The surface this minibinder covers is mostly helical: a run of threonines and serines, interspersed with acidic and hydrophobic side chains and bordered by loops. It belongs to the damage-inducible protein DinB, from Bacillaceae, and the 83-residue binder meets it with two helices.

The target sequence: MTGGIILKEHGIHMLQYDYWANMKLLAHVESLSEDLFHKRMNSVFPSIAETFYHIYRGQRIWIKRCIPDLAVNESITSFQDINEAKTSFTELHSIMIDSIKLHYDKLSEVVYQNTKGTTFKNHIDEIMHHLANHGTYHRGNIASMIRECDYNGTSTDYIQYLRDMA

The starting binder: GEVTNAGLTPPEKARRRAEKNRLQKQIRVIFDQAGQRVENNKKLSEAQKHKALKRLLKLRIKAFKDFQNGQFDKVRKILKGLQ

Predicted structure:
Amino acid sequence: MTGGIILKEHGIHMLQYDYWANMKLLAHVESLSEDLFHKRMNSVFPSIAETFYHIYRGQRIWIKRCIPDLAVNESITSFQDINEAKTSFTELHSIMIDSIKLHYDKLSEVVYQNTKGTTFKNHIDEIMHHLANHGTYHRGNIASMIRECDYNGTSTDYIQYLRDMA
Amino acid sequence: GEVTNAGLTPPEKARRRAEKNRLQKQIRVIFDQAGQRVENNKKLSEAQKHKALKRLLKLRIKAFKDFQNGQFDKVRKILKGLQ
Repeated sequence: MTGGIILKEHGIHMLQYDYWANMKLLAHVESLSEDLFHKRMNSVFPSIAETFYHIYRGQRIWIKRCIPDLAVNESITSFQDINEAKTSFTELHSIMIDSIKLHYDKLSEVVYQNTKGTTFKNHIDEIMHHLANHGTYHRGNIASMIRECDYNGTSTDYIQYLRDMA
Repeated sequence: GEVTNAGLTPPEKARRRAEKNRLQKQIRVIFDQAGQRVENNKKLSEAQKHKALKRLLKLRIKAFKDFQNGQFDKVRKILKGLQ
């Protein structure tokens, strides 16, 4: 098997996993308590809502770095409730997948700058895997926050995604 | 026209939220299916597929913008045209 022949499809697959995981965890939080989403806690971000928004903002920043002319919703500056989080993730994911597929051949080298003005270069496949890993990292924080409120978590493990899609 | 929750009872608010959620899910599913039909169409060249998928992306962006602005009749018209 030639390893490079499936990198595009694997990156898109990982973004689909990330979307599934976010939506599953949002539904779980919604099922637990009306007050949980905004509950103030001593964590990396002060609430589950702000942690989810950090994941979303990261996705929006990265797709704009890849495709600067892409029209995305830039008016969302926080999540007022779980429904806004669900709609925002769904909108961005749908547009992100479509636009990556359309522009893939032009995204072998995405050039961007950090806040200090340092220039970096990455392949779109690396960026897609980064976004999935970034989501997984912060969902770990959310899982910890849920448990600190004495609620059971729900699995967002990648292997569970594969079982659910079978 | 735009729809607001002002003056609605809790059951009416819940029903409107459910209707809105169903419509947003339809945007995702119907556009995904339309894209899949283009990708699977053996009668189209790769250039024709690319052009069709580009039009679908622009239309999806418009559908989500109309949805964000509460223009649900415009959204439904777009979705009907894809089916």

At the outset, the binder's first helix lies against target residues including Asn83 and Thr90, while its second follows the target from Glu91 to Leu102. Each step makes one or more substitutions in the best design so far. Every structure and binding effect here is computed, and none has been measured.

Does Arg60Lys make this a weaker binder? It is predicted to be stronger, in fact. On the binder's second helix, Arg60 rests against the target's Ser94 and forms a salt bridge with Asp98. Lysine keeps the bridge and makes a hydrogen bond to Ser94, while binder His50 gains one to the backbone of target Leu102. The shorter positive side chain seems to fit better, and Lys60 is carried forward.

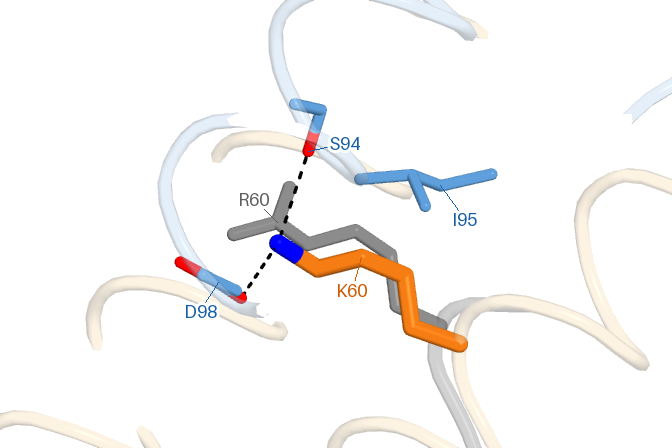
Arg60Lys, with the old side chain in gray, the new one in orange, and the target's Ser94, Ile95 and Asp98 in blue. The close-ups each come from a single predicted structure, whose polar contacts are dashed; the text goes by what most predictions agree on, which may be fewer bonds.

Is Gln68Leu bad news for binding? Yes, predicted binding suffers. In the best design so far, Gln68 on the second helix hydrogen-bonds to Asn73 in a target loop. Leucine cannot make that bond and only grazes the target's Asn73 and Ser75. This polar patch probably has little to offer a hydrocarbon side chain, and glutamine stays.

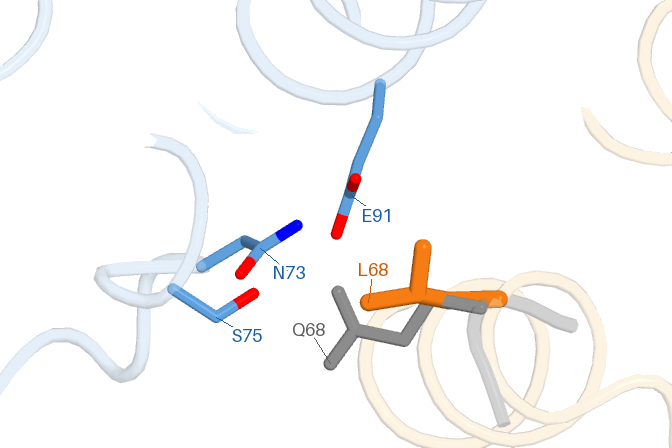
Gln68Leu beside the target's Asn73, Ser75 and Glu91.

What is the verdict on Asn21Thr, His50Trp, Ile61Met and Gln68His together? Unfavourable: modelled binding drops sharply. On the first helix, Thr21 loses the hydrogen bond that asparagine makes to target Asn83. On the second, Trp50 keeps histidine's contacts with target Leu102, Met61 reaches beyond target Ile95 to Leu70 and Ala71, and His68 bonds to target Glu91 as well as Asn73. These contacts do not readily explain so large a loss, and no single substitution can be blamed. All four are dropped.

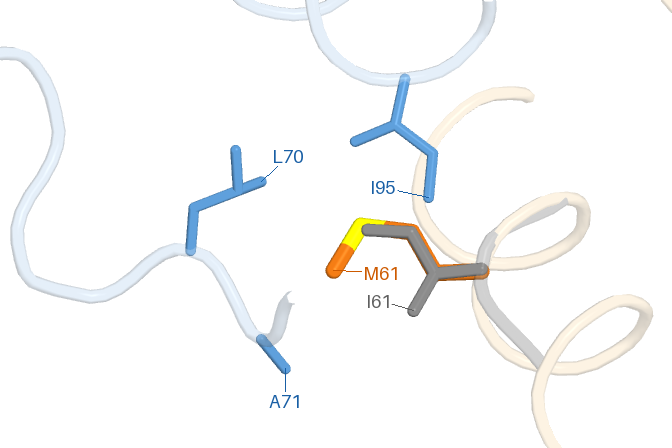
Ile61Met with the target's Leu70, Ala71 and Ile95.

Does Lys60Leu improve binding? No, the prediction is far worse, and the binder can no longer be placed reliably on the target. Leucine has neither the charge to pair with the target's Asp98 nor a side-chain donor for Ser94. Losing both interactions is the likely cause, so lysine remains.

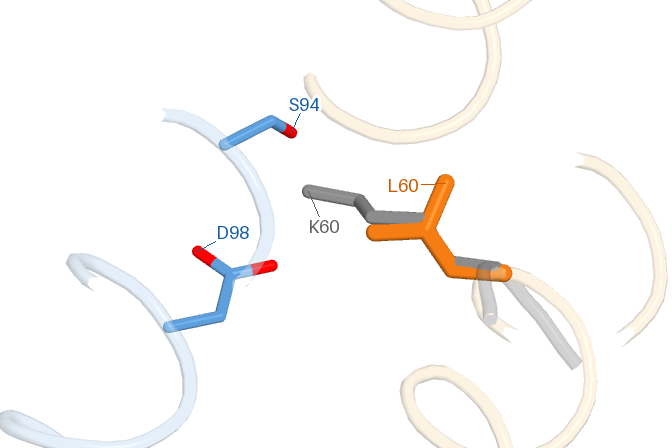
Lys60Leu, laid onto the earlier design's pose, near the target's Ser94 and Asp98.

Would Arg17Leu, Gln24Arg, Ile61Phe and Phe64Asn weaken the binder? Yes, it is predicted to be much weaker, with no dependable bound arrangement. Before the change, Arg17 touches target Asn83, Gln24 bonds to the backbone of target Thr87, and Ile61 and Phe64 both cover target Ile95. Asparagine at 64 could uncover that hydrophobic spot, and the larger residues at 24 and 61 could crowd it or its surroundings. The effects cannot be separated, and the set is left behind.

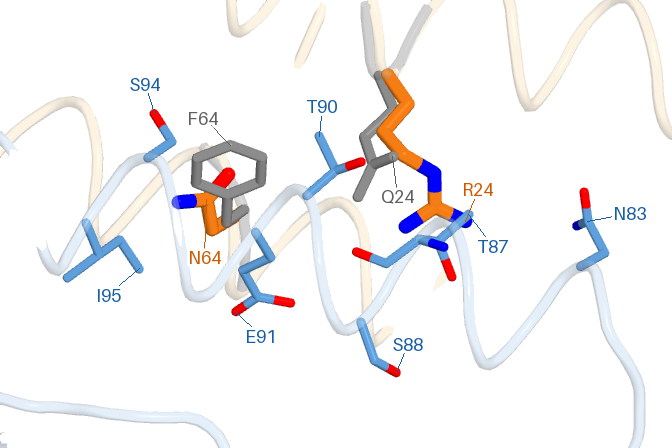
Gln24Arg and Phe64Asn, laid onto the earlier design's pose, with target residues including Thr87, Thr90, Glu91 and Ile95.

Is Gln68Arg bad news? No, good news: computed binding rises. The glutamine's hydrogen bond to target Asn73 gives way to an arginine that lies along both Asn73 and Glu91 and forms a salt bridge with the latter. A long, positive side chain appears to suit this acidic edge, which would also explain why leucine fares poorly. Arg68 joins the design.

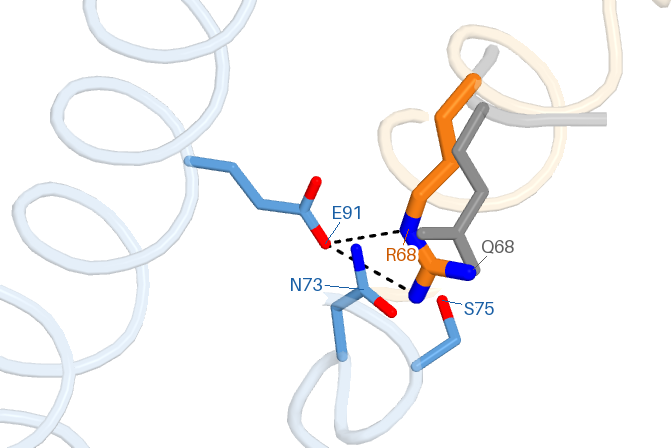
Gln68Arg with the target's Asn73, Ser75 and Glu91.

How should we judge Leu57Gln? Unfavourably, as predicted binding goes down. Leu57, in the middle of the second helix, sits against target Ser99. Glutamine hydrogen-bonds to that serine and touches the target's Asp98 and Leu102, which looks attractive on paper. One possible reading is that the new bond does not repay the cost of taking a polar amide out of water. Leucine is kept.

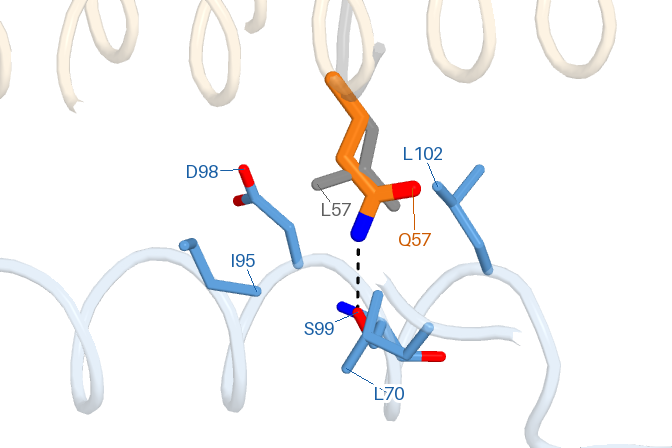
Leu57Gln among the target's Leu70, Ile95, Asp98, Ser99 and Leu102.

Does Arg68His help? No, it makes modelled binding worse. Histidine touches and hydrogen-bonds to target Asn73, but the salt bridge to Glu91 disappears, as does the contact between binder Arg28 and target Thr90. Being shorter and mostly uncharged at neutral pH, histidine is probably a poor stand-in where the charge pair matters. Arg68 stays.

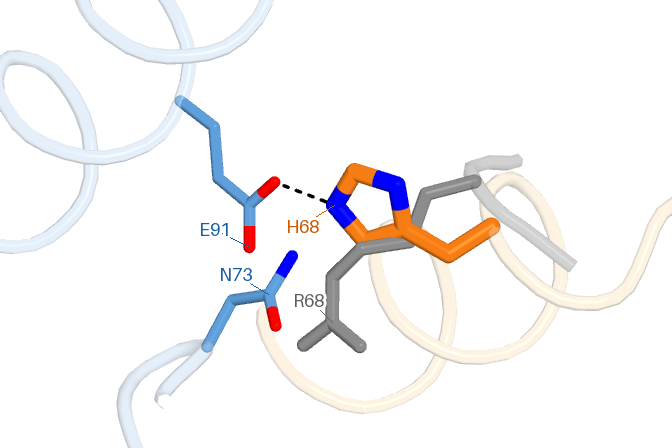
Arg68His next to the target's Asn73 and Glu91.

Might Arg17Lys give a weaker binder? Not weaker, just about equivalent in the prediction. Both side chains reach from the first helix to target Asn83, and lysine adds a salt bridge to target Glu30. That bridge brings no clear benefit, perhaps because water competes well for charges here. The design keeps Arg17.

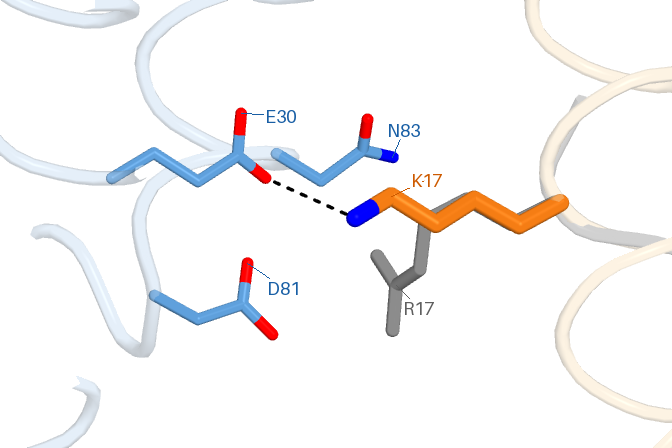
Arg17Lys with the target's Glu30, Asp81 and Asn83.

Does Leu57Tyr spell trouble? Yes, predicted binding suffers badly. Where leucine meets target Ser99, the tyrosine also presses against Leu70, Asp98 and Leu102. Meanwhile, binder His50 loses its hydrogen bond to the backbone of target Leu102, and binder Lys54 loses touch with the same residue. The bulky ring may be levering this end of the helix away, and the substitution is not kept.

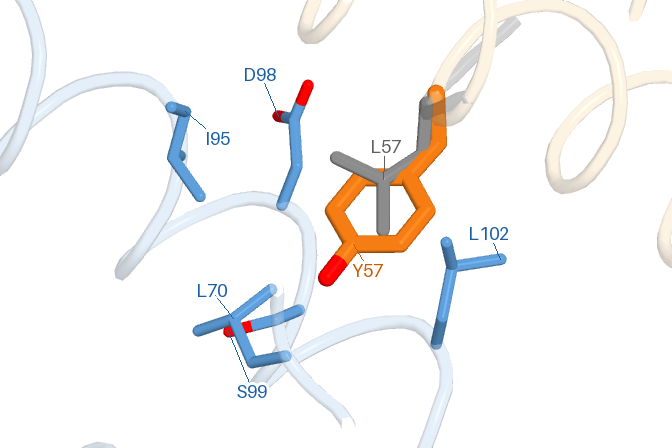
Leu57Tyr among the target's Leu70, Ile95, Asp98, Ser99 and Leu102.

What verdict goes to Arg17Lys, Asn21Glu, Phe64Glu and Arg68Lys as a group? Strongly unfavourable: computed binding falls a long way, and no trustworthy pose emerges. Arg17Lys is neutral alone, which casts suspicion on the others. Phe64Glu replaces a ring lying over the target's Glu91, Ser94 and Ile95 with a negative charge, a plausible mismatch. But Asn21's bond to target Asn83 and Arg68's bridge to target Glu91 are also at stake. The best design so far stands.

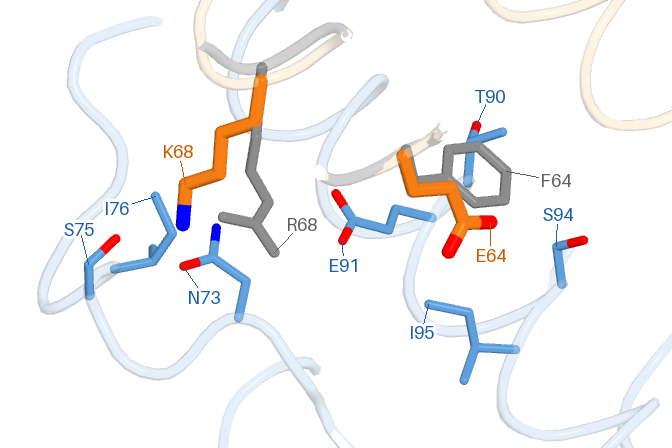
Phe64Glu and Arg68Lys, laid onto the earlier design's pose, with target residues including Asn73, Glu91, Ser94 and Ile95.

Do Asn21Gln, Gln24Leu, Gln26Ala and Lys54Glu improve binding? No, this step is predicted to be roughly neutral. Position 21 gives up its hydrogen bond to target Asn83. Leu24 loses the bond to the backbone of target Thr87 but still lies against Thr87 and Thr90, and binder Phe67 now settles against Thr87 too. Position 26 has no lasting contact either way, and Glu54 still meets target Leu102. Packing may offset the lost bonds, but none of the four is carried forward.

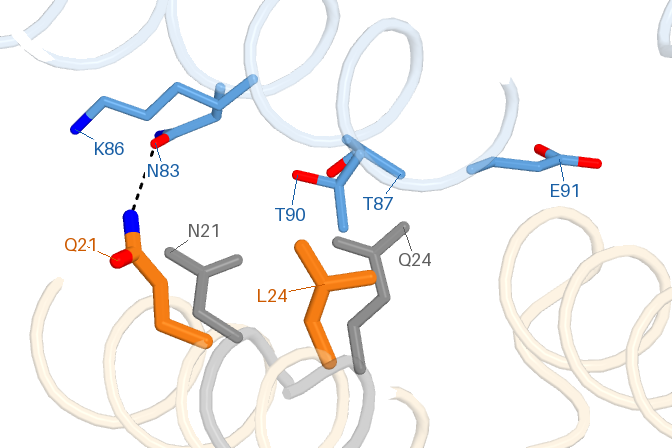
Gln24Leu and Asn21Gln with the target's Asn83, Lys86, Thr87, Thr90 and Glu91.

Is the binder any weaker with Lys54Ala? No, its expected binding is about the same. Alanine touches target Leu102 from the second helix, as lysine does, suggesting that the contact needs neither a charge nor a long side chain. With nothing gained, Lys54 remains.

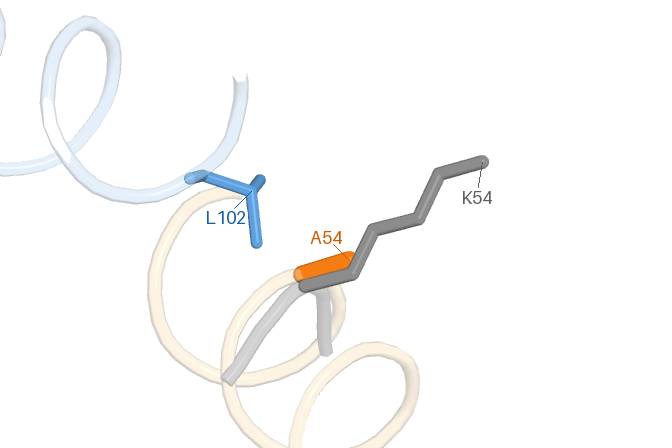
Lys54Ala beside the target's Leu102.

Are Lys25Gln, Arg28Leu, Asp66Tyr and Phe67Leu bad news? No, good news: predicted binding rises. On the first helix, Leu28 keeps arginine's contact with target Thr90 but lets go of Ser94. Positions 25 and 66 have no consistent contact before or after, and 67 loses a faint one with target Thr87.

Elsewhere, binder Arg17 gains a salt bridge to target Asp81, and binder Asp32 no longer sits close to the like charge of target Asp98. The benefit may therefore be indirect, and no one substitution can claim it. All four are carried forward.

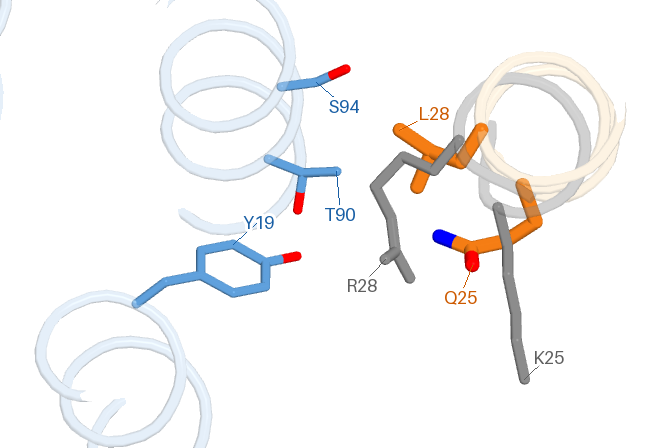
Arg28Leu and Lys25Gln with the target's Tyr19, Thr90 and Ser94.

And the verdict on Arg17Glu? Neutral: modelled binding is essentially flat. Reversing the charge replaces the salt bridge to target Asp81 with a close approach of two acids, although glutamate stays against target Asn83 and adds a hydrogen bond to it. Taken with the lysine result, this suggests that charge matters little at position 17. Arginine is retained.

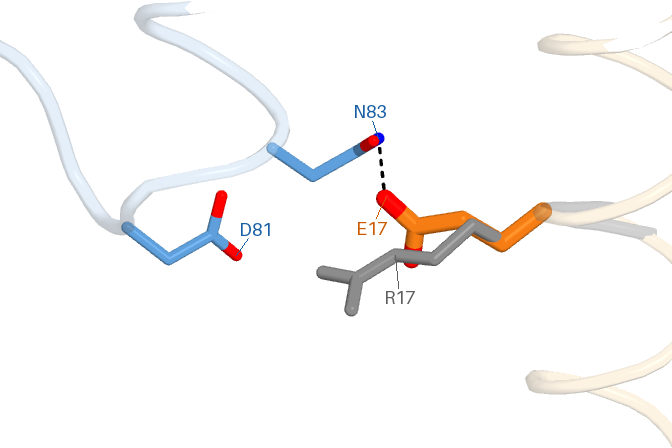
Arg17Glu near the target's Asp81 and Asn83.

Does Lys60His improve binding? No, it makes predicted binding far worse. Histidine touches target Ile95 and hydrogen-bonds to Asp98, but lysine's salt bridge and its bond to Ser94 are gone. Binder Leu57 also shifts from target Asp98 to Ile95. As with leucine at 60, the missing positive charge is a likely cause, so Lys60 stays.

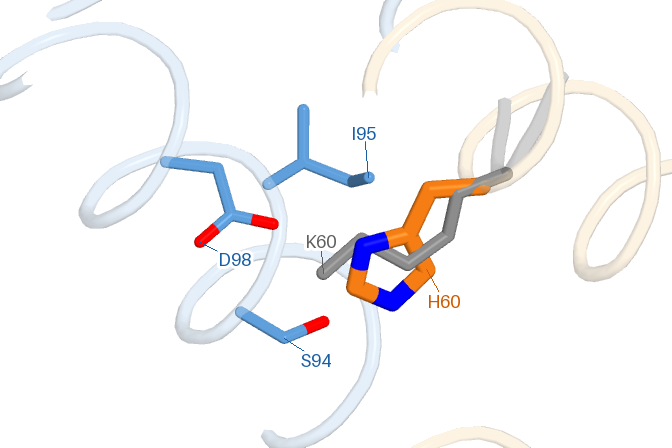
Lys60His with the target's Ser94, Ile95 and Asp98.

The best design overall carries Lys25Gln, Arg28Leu, Arg60Lys, Asp66Tyr, Phe67Leu and Gln68Arg. It is predicted to bind far better than the start, with a confidently modelled interface.

Its sequence: GEVTNAGLTPPEKARRRAEKNRLQQQILVIFDQAGQRVENNKKLSEAQKHKALKRLLKLKIKAFKYLRNGQFDKVRKILKGLQ

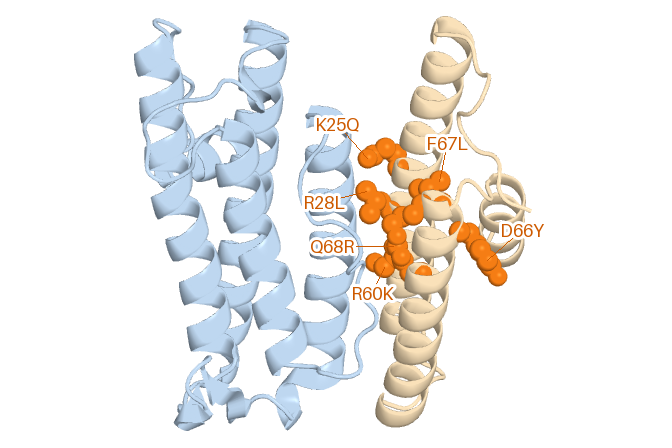
The whole final complex, with the target in pale blue, the binder in pale orange, and side chains that differ from the start as orange spheres.

So what does this DinB surface want from a binder? The predictions favour a second helix that answers two target acids with positive side chains. At binder position 60, lysine does best, pairing with target Asp98 and bonding to Ser94, with arginine behind it. At 68, arginine is preferred for reaching target Glu91. Leucine and histidine are worth avoiding at both, especially at 60.

Around those charges, the predictions favour hydrophobic packing of the right size. Binder Leu57 does better than polar glutamine and much better than bulky tyrosine. Ile61 and Phe64 cover target Ile95 and look worth preserving, although they are only ever changed alongside other residues. Binder His50 bonds to the backbone of target Leu102 at one end of the site.

There is more freedom at binder positions 17 and 54, and the hydrogen bonds from Asn21 and Gln24 can be given up in at least one combination. Gln25, Leu28, Tyr66 and Leu67 are favoured as a set. Throughout, extra contacts alone are a poor guide to predicted binding: charge and fit along the second helix appear to count for more.